# Design review: a nanobody against ribosomal protein uL23

Target, bacterial large ribosomal subunit protein uL23: MSQQHELYRILRRPIVTEKSLRGTEKNNQYTFEVSVDASKQEIRAAVEKLFGVEVISVQTRNRLGKVRRLGRFEGRRSASKQAVVRLKEGQSLAILEQ

Starting nanobody: DVQLVESGGGLVQPGGSLRLSCAASGFAISTNNVGWFRQAPGKEREFIGAIIWRLGLVFYAISEKGRFTISRDNSKNTLYLQMNSLRPEDTAVYYCAKLGEEGVNDPEYVQYWGQGTLVTVSS

Folding the sequences together gives this model.
Amino acid sequence: MSQQHELYRILRRPIVTEKSLRGTEKNNQYTFEVSVDASKQEIRAAVEKLFGVEVISVQTRNRLGKVRRLGRFEGRRSASKQAVVRLKEGQSLAILEQ
Amino acid sequence: DVQLVESGGGLVQPGGSLRLSCAASGFAISTNNVGWFRQAPGKEREFIGAIIWRLGLVFYAISEKGRFTISRDNSKNTLYLQMNSLRPEDTAVYYCAKLGEEGVNDPEYVQYWGQGTLVTVSS
């Protein structure tokens, strides 16, 4: 079992949208889809270990799944988890288009 | 058996463009992290950027107005660095690197280096 397998279990893919790109440009923030079970500490560790960067902050958001109403119960399943990671200045990410 | 051979360096005027190539052997670029570093005279090796193959992204440490673009051609097992709008401070020896899964921006973690190709930006 390699350490790279564990790292990519946590970090799934980059999220590149107009909103996330503005966060990158203005605040050096990068958005990743991460494992729904990943903690902020695990996300921080994975990003710092892979990229060799200093993470200033990690914020997580559960992307809401399909809203379900079952009688009096109303709940949402988390379809995914996103992490917004702020890096020390001087780094950027781009989508590999090949 | 791992070998990285850079080419395409030379003398270019400010504002010019240059494309560097890195022919790899002994491993597949398609399934490894690979990247570019440079070293200006009297300075430490500086990370430019790397392809993180499993995430499908390119991680850049320096990206000013998109002047540098990293790409690859898996069928040729070749990594590229396209440099546009070159400036005198871009003068350096440029190195191709095979990287691991830790500290991709840190020269101390590079698994294998190429021999480098010199880029001189001068009017």

The site centred on a hydrophobic patch around target Phe51. Binder Ile52, Leu55, Leu57 and Phe59, all in CDR2, covered this patch, while binder Gly56, Val58 and Tyr60 paired backbones with target Leu96, Ala94 and Ser92. CDR3 hydrogen-bonded to the target backbone at a helix end, from Lys49 to Gly52.

All structures and changes in binding described here were computed, not measured. Numbering is sequential along each chain and follows no antibody scheme.

## 1. Isoleucine 29 to phenylalanine, asparagine 105 to glutamine

These CDR1 and CDR3 edits left predicted binding about the same, and the starting design remained the current lead. Neither residue at binder position 29 made steady contact. Binder Gln105 kept the hydrogen bond to the backbone of target Gly52 but lost the one to Phe51, suggesting that the latter was dispensable.

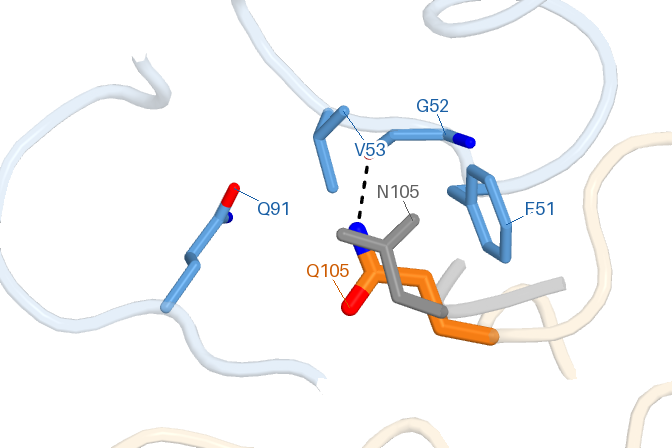
Asparagine 105 to glutamine beside target Phe51 and Gly52, with the old side chain gray, the new one orange and target residues blue. Only one of the repeated predictions is pictured each time, with dashes for its possible hydrogen bonds; the text counts only contacts that most of the models share.

## 2. Asparagine 33 to phenylalanine

This CDR1 edit brought a large predicted loss. Binder Asn33 had only grazed target Tyr8 and Leu50, and with phenylalanine the nanobody could not be placed reliably. The ring may have lacked room, but there were no dependable contacts to confirm that.

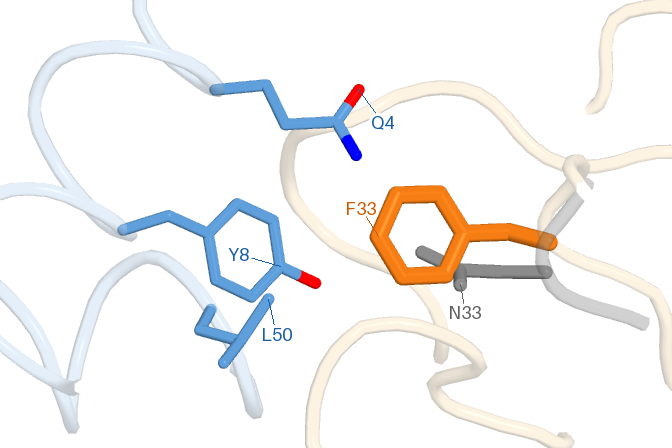
Asparagine 33 to phenylalanine, near target Gln4, Tyr8 and Leu50.

## 3. Arginine 54 to tyrosine, leucine 55 to phenylalanine

With both CDR2 edits, the variant was a poorer predicted binder. Binder Tyr54 lay against target Tyr8 as arginine had, and binder Phe55 reached beyond target Tyr8 and Leu11 to Arg13, Pro14, Leu50 and Phe51. However, binder Gly103 and Val104 lost their backbone hydrogen bonds to target Leu50. The added bulk may have unseated CDR3.

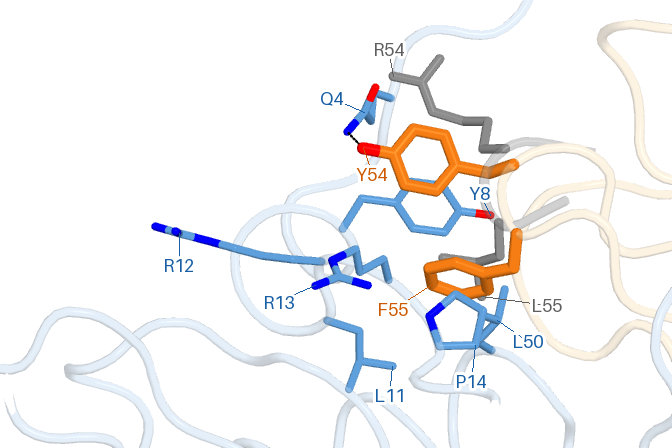
Leucine 55 to phenylalanine and arginine 54 to tyrosine, with target Tyr8, Leu11, Arg13 and Pro14.

## 4. Glycine 103 to asparagine

This CDR3 edit was predicted to boost binding, and the variant became the current lead. Binder Asn103 made the same backbone hydrogen bonds to target Lys49 and Leu50 as glycine, so the contacts did not explain the gain. Replacing a flexible glycine may have steadied the loop.

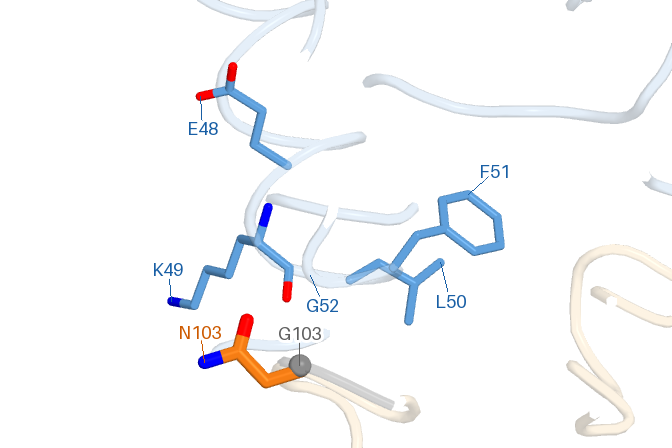
Glycine 103 to asparagine, beside target Lys49 and Leu50.

## 5. Isoleucine 52 to glutamate

The calculation disfavored this CDR2 edit. Binder Glu52 still touched target Phe51 and added a hydrogen bond to target Tyr8, but binder Asn103 and Val104 lost their backbone bonds to target Leu50. The new bond probably could not repay those losses and the cost of placing a charge on a hydrophobic patch.

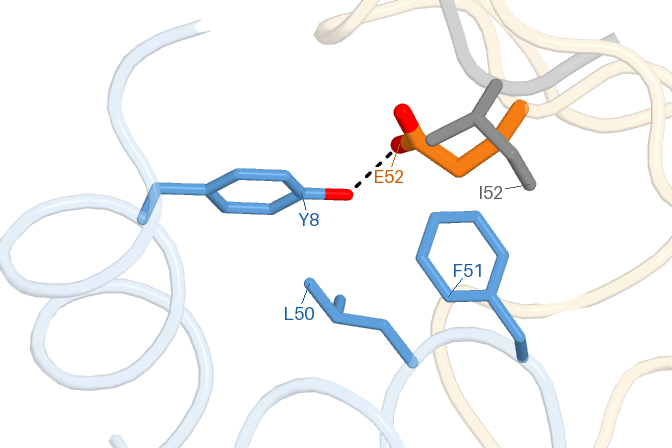
Isoleucine 52 to glutamate, among target Tyr8, Leu50 and Phe51.

## 6. Valine 58 to glutamine, asparagine 105 to phenylalanine

Together, these edits were predicted to diminish binding sharply. Binder Gln58 lost valine's backbone bond to target Ala94, and the flanking bonds to target Leu96 and Ser92 went too. In CDR3, Phe105 rested on target Phe51 without asparagine's hydrogen bonds. Both backbone anchors suffered, so neither edit could be blamed alone.

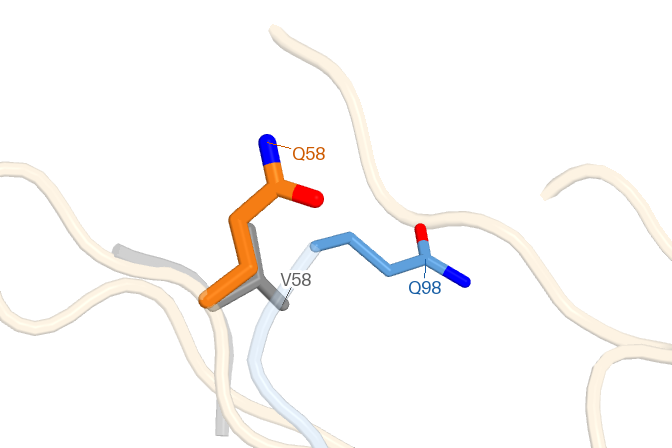
Valine 58 to glutamine near target Gln98, with the old binder laid onto the new pose.

## 7. Leucine 55 to tyrosine, valine 104 to leucine

The result was a predicted loss. Binder Tyr55 left target Tyr8 for Arg13 and Pro14 and hydrogen-bonded to the backbone of target Leu11. Binder Leu104 kept its backbone bond to target Leu50 and added packing there. Meanwhile, binder Leu57 parted from target Phe51, and binder Phe59 from target Val53, perhaps outweighing the new contacts.

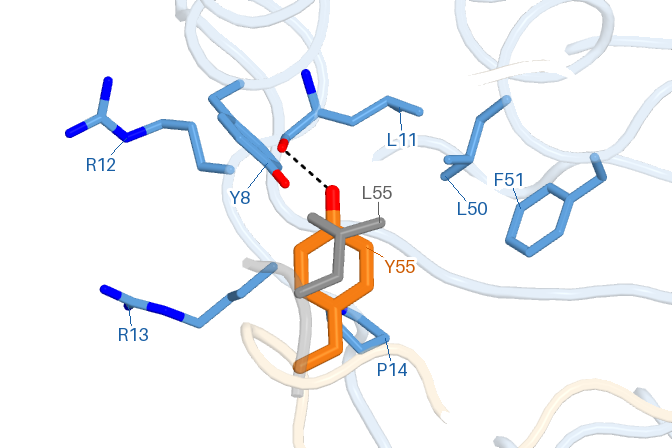
Leucine 55 to tyrosine, with target Tyr8, Leu11, Arg13 and Pro14.

## 8. Asparagine 105 to aspartate

This CDR3 edit made a poorer predicted binder. Binder Asp105 stayed against target Gly52 but no longer hydrogen-bonded to its backbone or that of target Phe51, which also lost contact with binder Leu57. The likely reason was that an amide can donate hydrogen bonds to backbone carbonyls, whereas a carboxylate cannot.

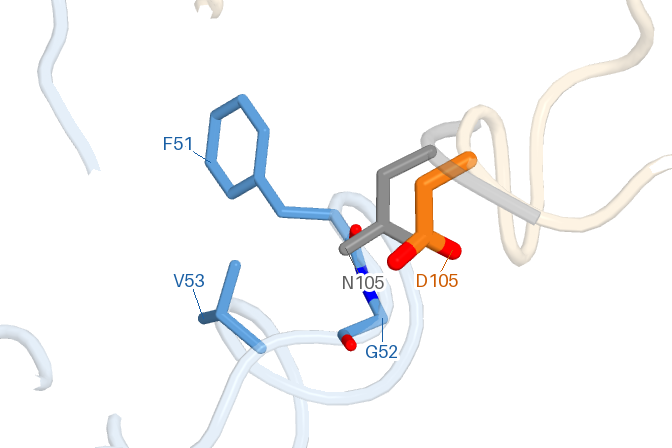
Asparagine 105 to aspartate, beside target Phe51, Gly52 and Val53.

## 9. Leucine 57 to serine, valine 104 to threonine

This pair was strongly disfavored by the calculation. Binder Leu57 had touched target Pro14, Phe51 and Leu93, of which serine reached only Pro14, and binder Gly56 and Tyr60 lost their backbone pairing. Binder Thr104 kept its bond to the backbone of target Leu50 and added another. The contacts pointed toward the missing leucine, although that edit was not tested alone.

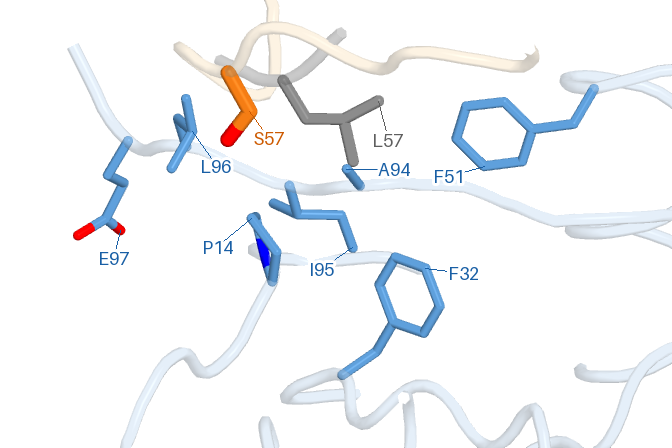
Leucine 57 to serine, among target Pro14, Phe32, Phe51 and Ile95.

## 10. Leucine 55 to glutamine

A large predicted loss followed this single CDR2 edit. Binder Gln55 traded packing on target Tyr8 and Leu11 for a hydrogen bond to the Leu11 backbone, and binder Leu57 came off target Phe51. Taken with the aromatic variants, this suggested a preference for a nonpolar side chain of moderate size.

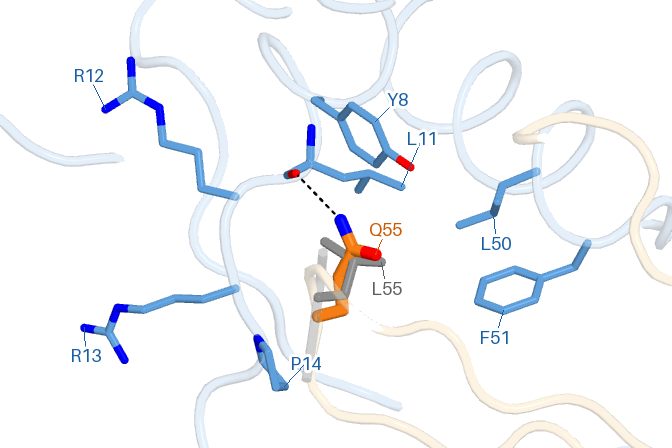
Leucine 55 to glutamine, near target Tyr8 and Leu11.

## 11. Asparagine 103 to histidine

Predicted binding was essentially unchanged, so the current lead kept Asn103. Histidine preserved the backbone bonds to target Lys49 and Leu50 and added contact with target Gly52. This fitted a position that worked mainly through its backbone, where either side chain could restrain CDR3.

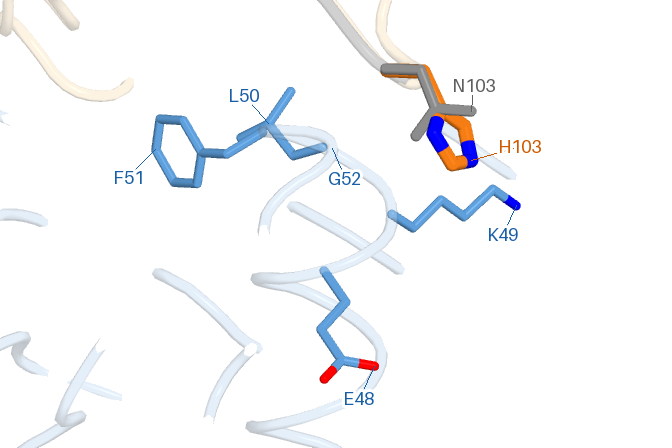
Asparagine 103 to histidine, beside target Lys49, Leu50 and Gly52.

## 12. Valine 58 to methionine, glutamate 102 to lysine

These edits were predicted to diminish binding. Binder Met58 retained valine's contacts and added packing on target Ala94. In CDR3, Lys102 lay against target Lys49 as glutamate had, now bringing like charges together. Repulsion was a plausible cause, though methionine could also have contributed.

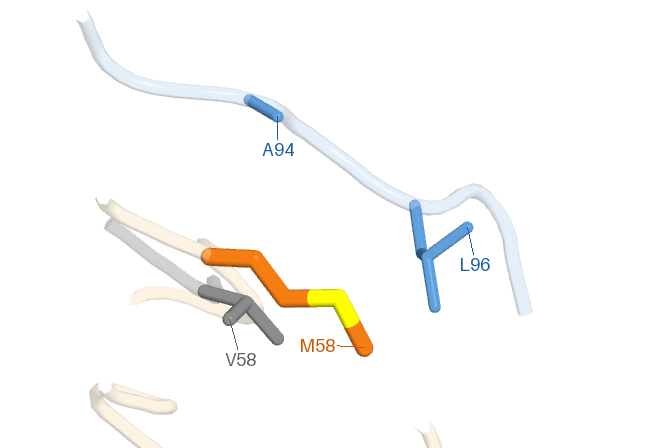
Valine 58 to methionine, with target Ala94 and Leu96.

## 13. Arginine 54 to asparagine, leucine 55 to tyrosine

This variant was a far poorer predicted binder. The original CDR2 residues had both rested on target Tyr8, with leucine also touching target Leu11. No reliable arrangement of the new complex emerged, so the loss could not be traced to particular contacts.

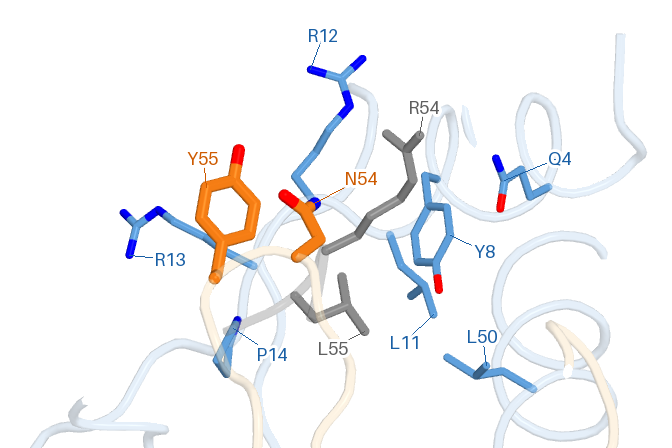
Leucine 55 to tyrosine and arginine 54 to asparagine near target Tyr8 and Leu11, with the variant laid onto the earlier design's pose.

## 14. Phenylalanine 59 to asparagine, glutamate 101 to tyrosine

The calculation favored this pair, and both edits joined Asn103 in the current lead. Binder Asn59 kept the ring's contacts with target Phe51 and Leu93, gave up Val53, and hydrogen-bonded to target Gln91 and the Phe51 backbone. In CDR3, Tyr101 lay against target Gln3 and Gln4, losing glutamate's bond to target Tyr8. Binder Leu57 lost contact with target Phe51. The new polar bonds may have driven the gain, but neither edit was isolated.

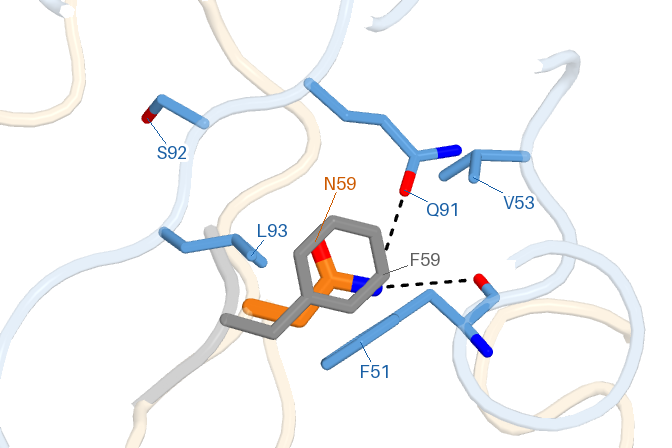
Phenylalanine 59 to asparagine, among target Phe51, Val53, Gln91 and Leu93.

## 15. Asparagine 59 to isoleucine, asparagine 105 to serine

Here the predicted loss was large. Binder Ile59 still touched target Phe51 and Leu93 but made neither of asparagine's hydrogen bonds. Binder Ser105 kept the bond to target Gly52 and lost that to Phe51. Glutamine had done likewise without evident cost in variant 1, which cast more suspicion on position 59.

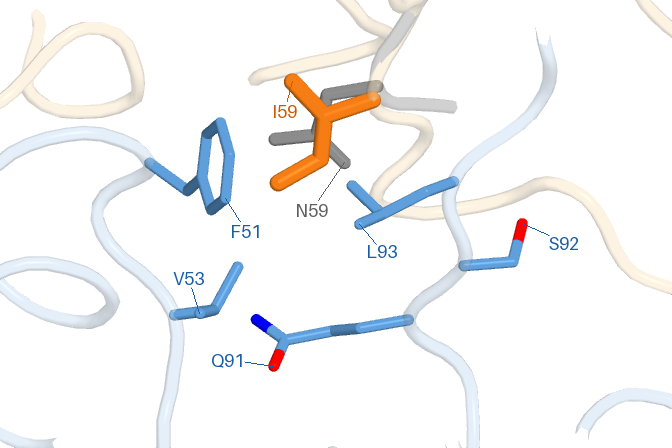
Asparagine 59 to isoleucine, with target Phe51, Gln91 and Leu93.

## 16. Isoleucine 52 to leucine, arginine 54 to threonine

These CDR2 edits were heavily disfavored by the calculation. Binder Leu52 held target Phe51 but not Leu50, while binder Thr54 still met target Tyr8. Elsewhere, binder Tyr60 slipped off target Ala94, binder Tyr101 exchanged target Gln3 for Tyr8, and binder Asn105 lost its bond to target Phe51. Such modest shifts did not explain the size of the loss.

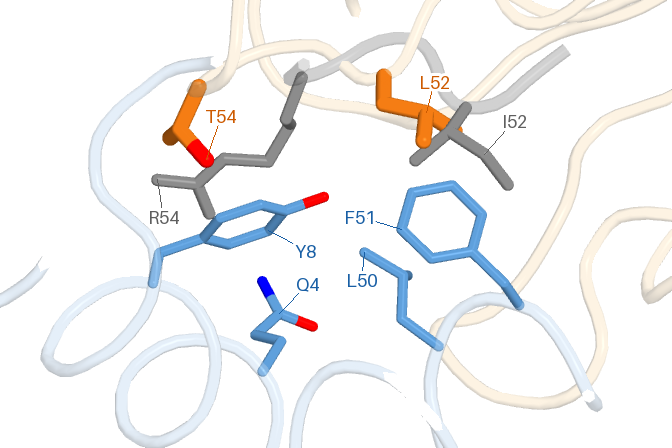
Isoleucine 52 to leucine and arginine 54 to threonine, near target Tyr8, Leu50 and Phe51.

## 17. Asparagine 59 to threonine, tyrosine 101 to glutamate

This variant was a better predicted binder and became the current lead. Binder Thr59 kept its packing and hydrogen bond at target Phe51 while releasing target Gln91 and Leu93, and binder Leu57 regained target Phe51. The restored binder Glu101 only brushed target His5, Tyr8 and Leu50. Also lost were the salt bridge from binder Glu102 to target Lys49 and the packing of binder Ile52 and Tyr60 on target Leu50 and Ala94, respectively. A better fit around target Phe51 may have compensated, though either edit could have contributed.

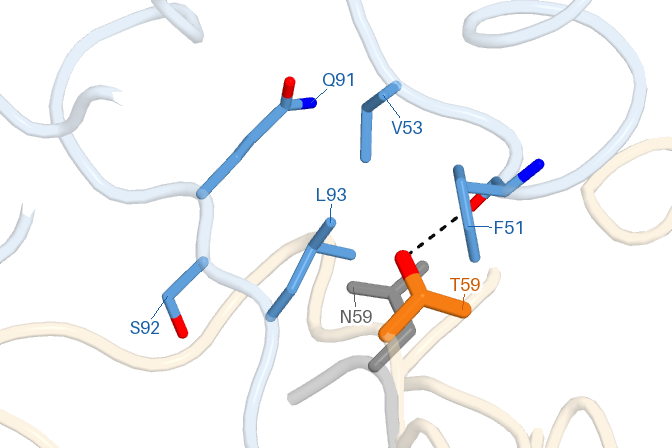
Asparagine 59 to threonine, beside target Phe51, Gln91 and Leu93.

## The final design and what the target wants

Variant 17 was the best design overall: DVQLVESGGGLVQPGGSLRLSCAASGFAISTNNVGWFRQAPGKEREFIGAIIWRLGLVTYAISEKGRFTISRDNSKNTLYLQMNSLRPEDTAVYYCAKLGEENVNDPEYVQYWGQGTLVTVSS

It was a far better predicted binder than the start, with a confidently modelled interface. Its net edits were phenylalanine 59 to threonine and glycine 103 to asparagine.

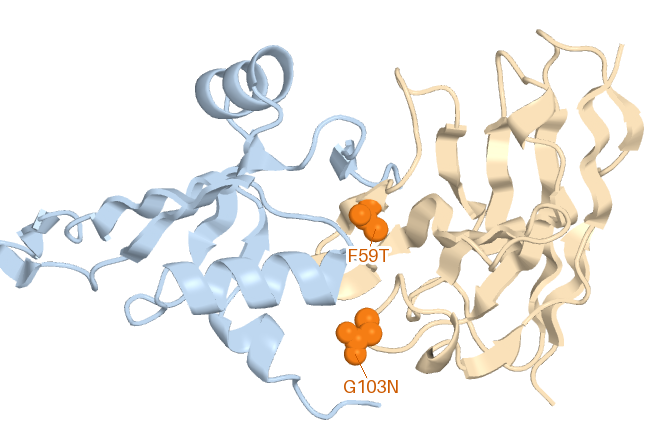
The final complex, with the target pale blue, the binder pale orange and the side chains that differ from the start as orange spheres.

The predictions favored aliphatic side chains at binder positions 52, 55 and 57, covering target Tyr8, Pro14 and Phe51, with binder Arg54 retained alongside. They also favored intact backbone pairing from binder Gly56, Val58 and Tyr60. At position 59, the paired edits pointed to a small polar residue able to bond to the backbone of target Phe51. In CDR3, asparagine or histidine suited position 103 better than glycine, and a neutral amide suited position 105.

The predictions argued against bulk at binder position 33, negative charge at 52 or 105, and glutamine at 55. Less certainly, because the edits came in pairs, they disfavored aromatic rings at 55, a small polar residue at 57, and a positive charge at 102 beside target Lys49.